The target was a gene transfer agent family protein, possibly a single domain of it.

Target sequence: MDFDDQLRRYFATDDLMSVTPDVLASGIEHMRVDFGLAQDGERRFALWAMLHMFGAAPDLDVAFDNEEDRNSARNLMELLERAAPE

Starting antibody Fv, with heavy (HC) and light (LC) chains each numbered sequentially: VH: EVQLQQSGPELVKPGASVKVSCKASGYTFTSYGMYWVKQNHGESLEWIAYIYDGGGSSFYNQKFQGKATVTLDKSSSTAFMHLNSLTSEDSAVYYCARGLASPDFWGQGTLVTVSA VL: QAVVTQESALTTSPGETVTLTCRSSTGAITKWHFANWVQEKPDHLFSGLIGVTSIRFPGVPARFSGSLTGDKAVLTITGAQTEDEAIYFCALYLAPRLVFGGGTKLTVL

Predicted structure:
Amino acid sequence: MDFDDQLRRYFATDDLMSVTPDVLASGIEHMRVDFGLAQDGERRFALWAMLHMFGAAPDLDVAFDNEEDRNSARNLMELLERAAPE
Amino acid sequence: EVQLQQSGPELVKPGASVKVSCKASGYTFTSYGMYWVKQNHGESLEWIAYIYDGGGSSFYNQKFQGKATVTLDKSSSTAFMHLNSLTSEDSAVYYCARGLASPDFWGQGTLVTVSA
Amino acid sequence: QAVVTQESALTTSPGETVTLTCRSSTGAITKWHFANWVQEKPDHLFSGLIGVTSIRFPGVPARFSGSLTGDKAVLTITGAQTEDEAIYFCALYLAPRLVFGGGTKLTVL
């Protein structure tokens, strides 16, 4: 949910605009690995949402085992399509 | 060195279909998504679609729903865009561009001409 | 439906600093719009310059920089070169959509 907390974890800064291309790519790859290992539902959704913001999220059928989580993800996709986060 | 090599120009009649290819090299193909962009008469750009290999997810501009279909072939590191039921309004240069959120490397473009 | 607006044309001289702007009809451009800048040179030669507002892609000259100023995204060319004569598009990202501006024709005389 809090994208700034995810920025600090994966990019060592809450200022995404100060990140180099190499750090950006490695941070995204780190998020992919952590998503594959995560077992906690809230953490999986937060990682998926951040990956989606970078265009690097797995398909919903691959990402989530249940329809409720898939529907929550679809709702987020629709919100982000209309307006970027603030 | 990153390269995106697109298939050659197409001259087709109204109602035909074309399949544009975009062969990628110089990077891990599955680590980046592929954007498809239309350039109208050498001026404005329109986003058509985006495809990323994280389970085959593809996203389309509503304007191109039903017109364009994008796919990936991981074994050949090639992205494809199929355009159906072509009309003169589809005559344009079409580009592939790789990226995550931001396209960085662009293909050379594929001219599609629909002779009416 | 976001409409992205750019100056249609700008003229500068070699060595001068020029600023290109990018605005959205829906409000202020933020870091999450991932504003990006693309250069089109003659014969449909497209190159990405900047992504995520300010991240310069590898191989892009240091004279190109991107930022957010007020409600706008800005591309600054510090010390323009004659080879910088091109059309510059900005694009905003609304995951995963791209919305392109109309492009700015930069003339360097």
């Amino acid at each position: 949910m809090d994208f700034d907390d995810q920025l600090r974890r994966y990019f060592a800064t809450d200022d995404l605009m100060s990140v180099t291309p190499d750090v950006l790519a490695s941070g995204i790859e780190h998020m992919r690995v952590d998503f594959g290992l995560a077992q906690d539902g809230e953490r999986r959704f937060a990682l998926w949402a951040m990956l989606h913001m970078f265009g690097a999220a797995p398909d919903l059928d691959v990402a989530f085992d249940n329809e409720e989580d898939r529907n929550s993800a679809r709702n987020l996709m629709e919100l982000l399509e209309r307006a970027a986060p603030e | 060195e990153v390269q995106l090599q697109q298939s050659g120009p197409e001259l087709v009649k109204p109602g035909a279909s074309v399949k544009v290819s975009c062969k990628a090299s110089g990077y891990t193909f599955t680590s980046y998504g592929m954007y498809w962009v239309k350039q109208n008469h050498g001026e404005s750009l329109e986003w058509i679609a985006y495809i990323y290999d994280g389970g085959g997810s593809s996203f389309y501009n509503q304007k191109f729903q039903g017109k364009a279909t994008v796919t990936l072939d991981k074994s050949s590191s090639t992205a494809f865009m199929h355009l159906n039921s072509l009309t003169s309004e589809d005559s344009a240069v079409y580009y592939c561009a790789r990226g995550l959120a931001s396209p960085d490397f662009w293909g050379q473009g594929t001219l599609v001409t629909v002779s009416a | 439906q976001a409409v992205v607006t750019q100056e249609s044309a700008l003229t500068t001289s070699p060595g001068e600093t020029v600023t290109l702007t990018c605005r959205s009809s829906t409000g202020a451009i933020t870091k999450w719009h991932f504003a990006n800048w693309v250069q089109e040179k003659p014969d449909h030669l497209f190159s990405g310059l900047i992504g995520v507002t300010s991240i310069r892609f590898p191989g892009v000259p240091a004279r190109f920089s991107g930022s957010l100023t007020g409600d706008k995204a800005v591309l600054t060319i510090t010390g323009a070169q004659t080879e910088d004569e091109a059309i510059y598009f900005c694009a905003l990202y609304l995951a995963p959509r791209l919305v392109f501006g109309g492009g700015t024709k930069l003339t360097v005389l």

All structures were modeled, and the effects on binding are predictions that have not been tested experimentally.

## Trial 1

Binding under HC Y52R + LC S54G + LC Y93S was predicted to be severely impaired. HC Y52 had hydrogen-bonded to target R32 and lain against the target's G55–A57 loop. LC S54 had bonded to the backbone of target M17, and LC Y93 to that of M53 and G55. The variant could not be placed reliably. An arginine beside target R32 may have been repelled, but no change was isolated.

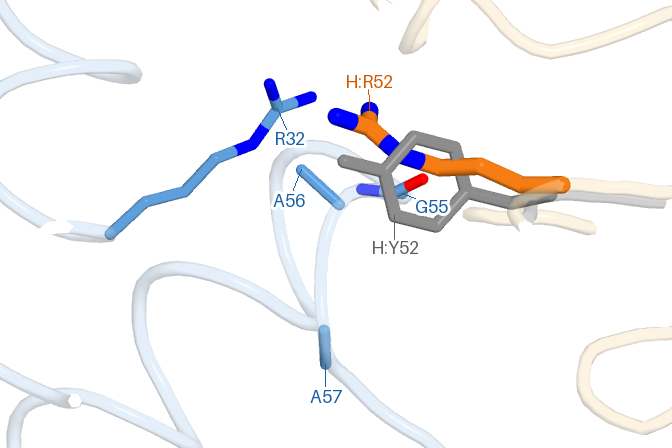
HC Y52R overlaid on the earlier pose near target R32 and G55–A57, with the old side chain gray, the new one orange and target residues blue. The close-ups each come from a single predicted structure, whose polar contacts are dashed; the discussion ignores those that don't recur across predictions.

## Trial 2

With HC F59S, modeled recognition of the target deteriorated. The CDR-H2 phenylalanine had rested on target H52 and M77, whereas serine made no lasting contact, probably being too small and polar to cover that surface. Hydrogen bonds to target D22 and A57 appeared elsewhere, but the salt bridge between LC K31 and target D4 was lost.

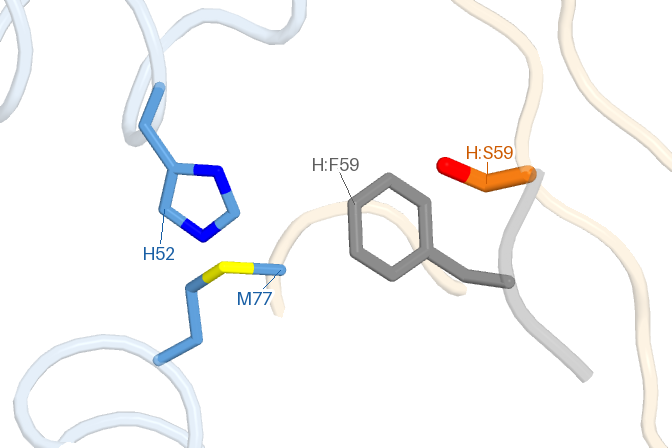
HC F59S with target H52 and M77.

## Trial 3

Variant HC Y50R + LC S54H + LC Y93G showed a large loss in predicted affinity. HC Y50 had leaned on target G55 and hydrogen-bonded to its backbone, so the variant lacked both tyrosines that bonded there, as well as the serine bonded to target M17. No dependable pose emerged, and the loss could not be apportioned.

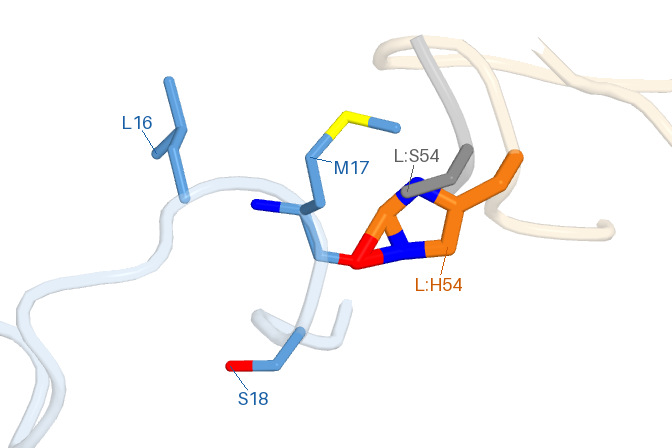
LC S54H with target L16, M17 and S18.

## Trial 4

Once HC Y52A + LC V52M + LC Y93R was introduced, the Fv became a much weaker binder in the model. Alanine removed the ring lying against target R32 and G55–A57, methionine lengthened a CDR-L2 side chain touching target L16, and arginine replaced the tyrosine at target M53 and G55. Without a credible pose, the responsible change remained unknown.

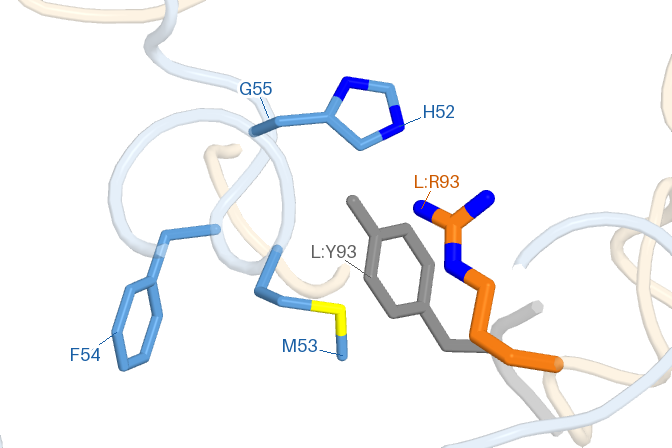
LC Y93R overlaid on the earlier pose near target H52–G55.

## Trial 5

LC T53G left the binder about as sticky toward the target as before, by prediction. The CDR-L2 threonine had sat against target M17, while glycine only grazed L16 and M17. Contacts elsewhere were exchanged, with gains at target A25 and L16 and losses at D4, L7 and M50. The threonine appeared dispensable, but the starting design remained the incumbent.

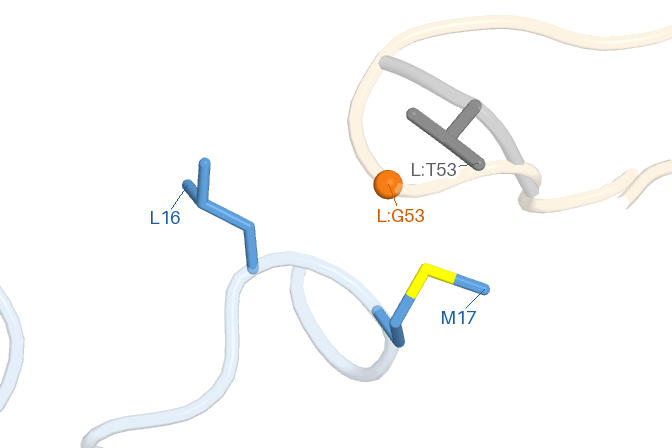
LC T53G with target L16 and M17.

## Trial 6

Computed binding under LC A95N was severely impaired. The CDR-L3 alanine had nestled against H52 and M53 of a target helix, and with asparagine no trustworthy complex was obtained. The site probably lacked room for a larger, polar side chain, or partners for its amide.

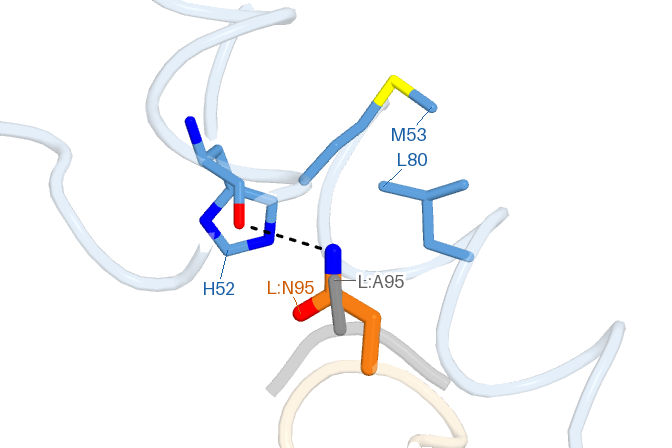
LC A95N with target H52, M53 and L80.

## Trial 7

Recognition was predicted to deteriorate with HC S31E + HC L100G + LC R97K, and the Fv adopted a different pose. HC S31 had made a backbone hydrogen bond to target R32. The glutamate made one to S26 instead, but lay near the like-charged target D22. Glycine gave up the hydrophobic contact of HC L100 with target I28 and A56, and lysine did not retain the hold of LC R97 on target E81. Charge repulsion and lost packing may both have contributed.

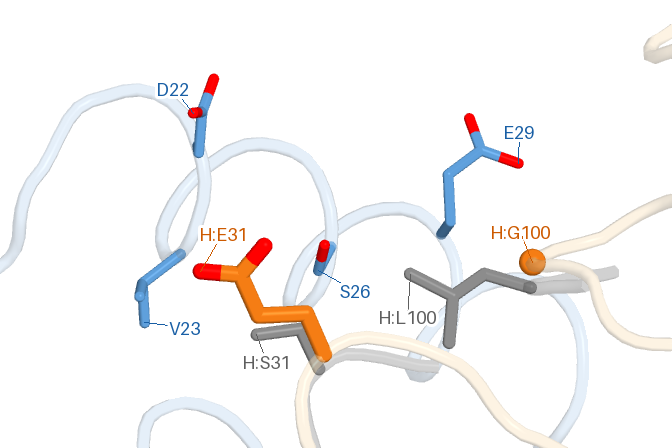
HC L100G and HC S31E, with the old binder overlaid on the new pose, near target D22, V23, S26 and E29.

## Trial 8

Variant LC W32F lost predicted affinity. The CDR-L1 tryptophan had spanned target F3, L7, M50, M53 and P85. Phenylalanine kept F3 and M53 and reached L16, but the pose shifted, breaking the contacts of LC K31 with target D4 and LC H33 with target A84. The smaller ring apparently filled this broad hydrophobic patch less well.

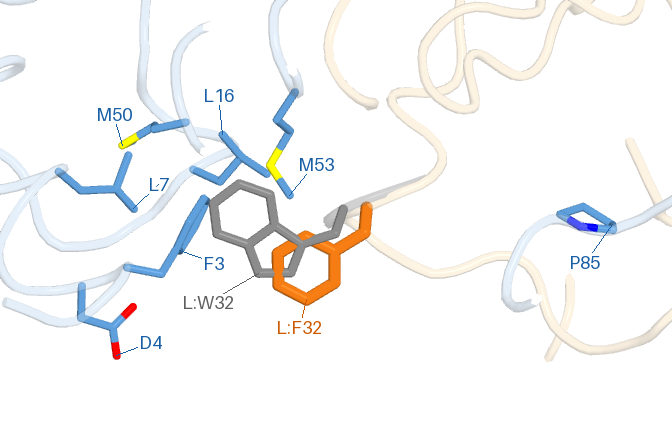
LC W32F with target F3, D4, L7, L16, M50, M53 and P85.

## Trial 9

Once LC L94Y was introduced, the Fv became a tighter predicted binder. The CDR-L3 leucine had touched only target A83, whereas tyrosine extended across E81, R82 and A83 at the end of a helix. Its flat ring and polar tip plausibly suited this charged surface better. Elsewhere, HC Y32 gained a hydrogen bond to target D22, while HC Y52 drew away from target R32 and LC S54 lost its bond to target M17. This variant became the incumbent.

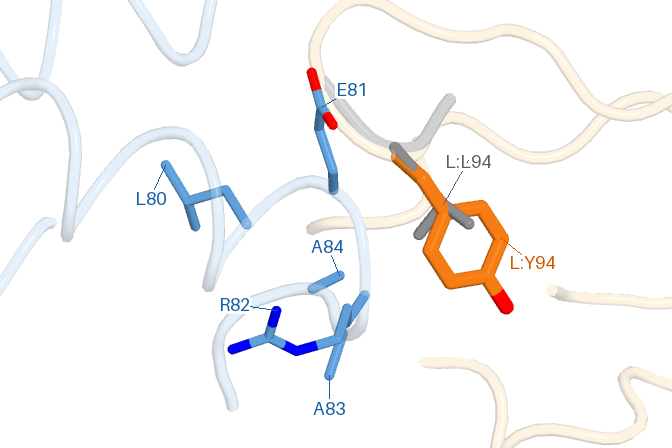
LC L94Y with target L80–A84.

## Trial 10

HC Y50S + HC Y52F + LC F57Y rendered the modeled binder far less sticky toward the target. Serine lost both the packing and the backbone hydrogen bond of HC Y50 at target G55, and LC Y93 lost its bond to target M53. The other changes added contact: HC F52 kept target A56 and reached R32, and LC Y57 settled against target P21. HC Y50S was therefore the likeliest cause, although it was not tested alone.

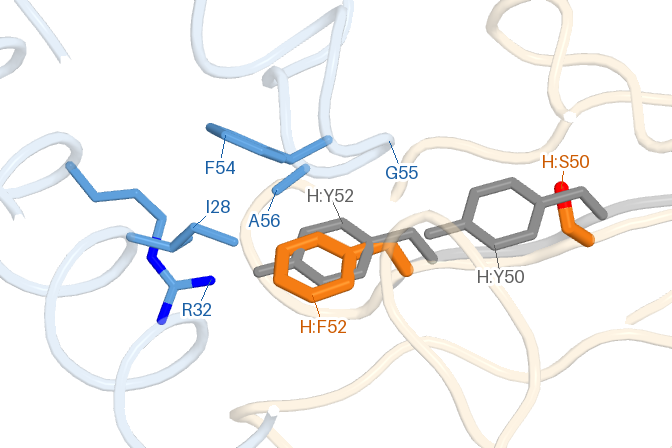
HC Y52F and HC Y50S with target I28, R32 and F54–A56.

## Trial 11

Predicted binding under LC T53G, now made alongside LC L94Y, was essentially preserved. Glycine again gave up most of the contact with target M17, but LC K31 and LC S54 engaged that residue, perhaps compensating. The incumbent was retained.

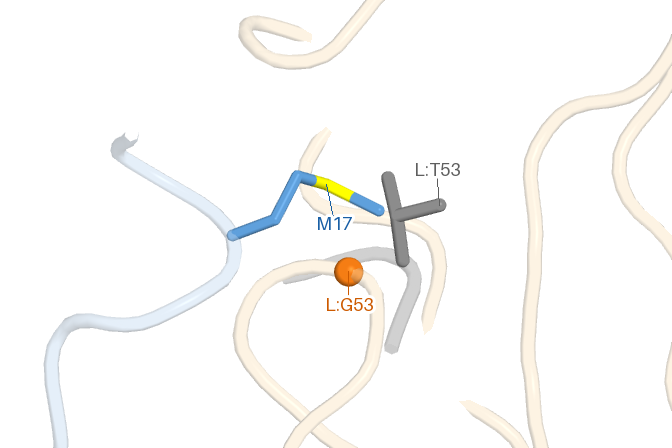
LC T53G with target M17.

## Trial 12

With HC Y52G + HC D104E + LC P96A, modeled recognition deteriorated sharply. HC Y52 had been resting on target A56 and LC P96 on target E81, while HC D104 only skimmed target P21. No reliable pose was found. Exchanging a ring for glycine and proline for alanine may have loosened CDR-H2 and CDR-L3, besides removing packing.

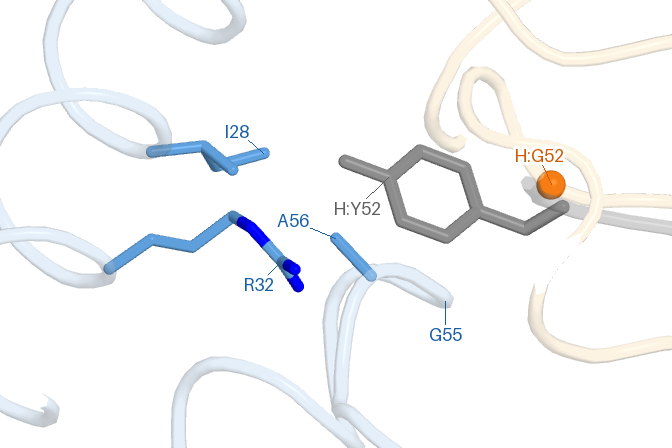
HC Y52G overlaid on the earlier pose near target I28, R32, G55 and A56.

## Trial 13

Variant LC T30V + LC F57L + LC Y93L suffered a large loss in computed affinity. Valine lacked the hydroxyl with which LC T30 had bonded to the backbone of target P85, and leucine could not reproduce the bonds of LC Y93 to target M53 and G55. LC F57 had scarcely reached target P21. The variant's placement was uncertain, so the role of each change stayed unresolved.

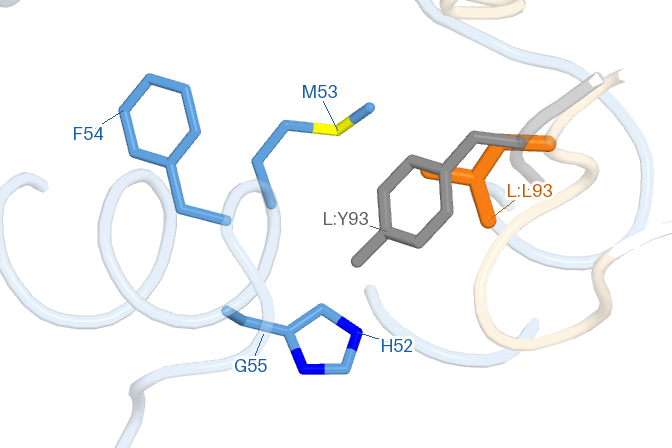
LC Y93L overlaid on the earlier pose near target H52–G55.

## Trial 14

Once HC S31R + LC T53G + LC Y93R was introduced, the Fv was expected to bind more tightly. In CDR-H1, serine had only brushed target A25, whereas arginine lay along A25 and E29, hydrogen-bonded to S26 and formed a salt bridge with E29. LC G53 made little contact with target M17, and LC R93 sat loosely near target H52–G55 without the tyrosine's hydrogen bonds, which thus appeared nonessential here. A positive charge on this acidic helix was the most plausible source of the gain, although it was not isolated. All three changes passed into the new incumbent.

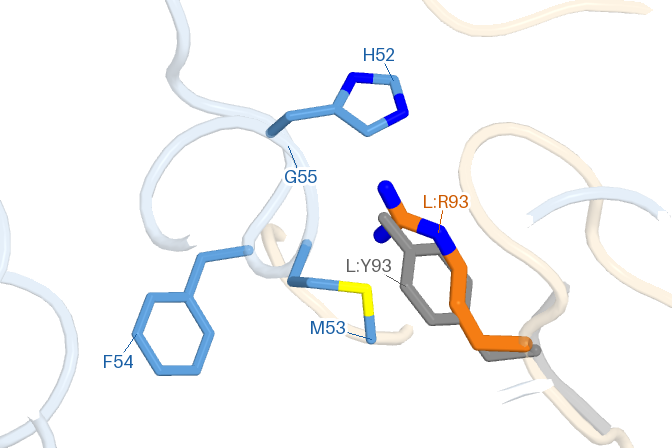
LC Y93R with target H52–G55.

## Trial 15

LC V52A + LC P96D + LC R97T made the binder far less sticky toward the target, by prediction. LC V52 had been only marginally in contact, but LC P96 and R97 had both pressed against target E81, the arginine also bonding to its backbone. No convincing pose resulted. Adding an acid and removing a base beside that glutamate may have been unfavorable, though the changes were not separated.

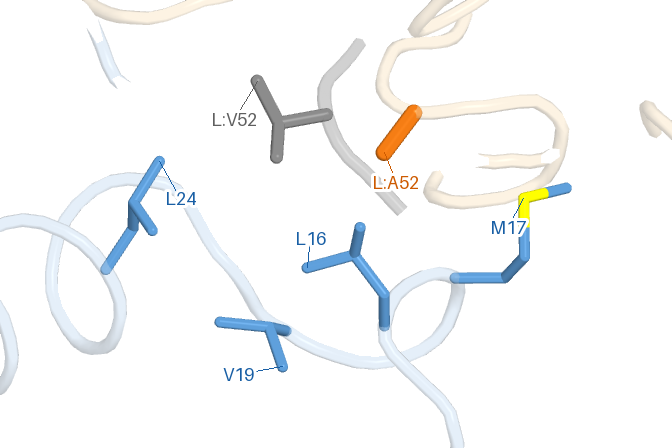
LC V52A overlaid on the earlier pose near target L16, M17, V19 and L24.

## Final design and target preferences

The best design was the incumbent from trial 14, carrying HC S31R + LC T53G + LC Y93R + LC L94Y. Its predicted binding was far better than that of the start, and its interface was modeled with confidence.

Final sequence: VH: EVQLQQSGPELVKPGASVKVSCKASGYTFTRYGMYWVKQNHGESLEWIAYIYDGGGSSFYNQKFQGKATVTLDKSSSTAFMHLNSLTSEDSAVYYCARGLASPDFWGQGTLVTVSA VL: QAVVTQESALTTSPGETVTLTCRSSTGAITKWHFANWVQEKPDHLFSGLIGVGSIRFPGVPARFSGSLTGDKAVLTITGAQTEDEAIYFCALRYAPRLVFGGGTKLTVL

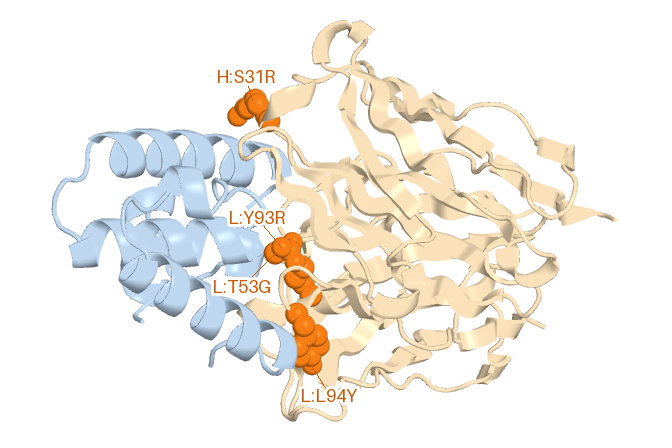
The whole final complex, with the target pale blue, the binder pale orange and side chains that differ from the start as orange spheres.

The predictions favored large aromatic side chains at several separate sites: tryptophan at LC 32 for the hydrophobic patch around target F3, M50 and M53, phenylalanine at HC 59 against target M77, and tyrosine at LC 94 along target E81–A83. LC 95, against target M53, favored a small nonpolar residue. Single changes supported each of these preferences.

Combined changes gave weaker evidence for arginine at HC 31 facing target E29, tyrosine at HC 50 on the target G55 backbone, a ring at HC 52 and leucine at HC 100 against target I28. They also favored keeping LC P96 and R97 at target E81. LC 53 needed no side chain, and LC 93 accepted arginine in one combination but accompanied large losses in others.

Overall, the predictions favored avoiding smaller replacements for the aromatic anchors, added polar bulk at LC 95 and, more tentatively, acidic residues facing target D22, E29 or E81.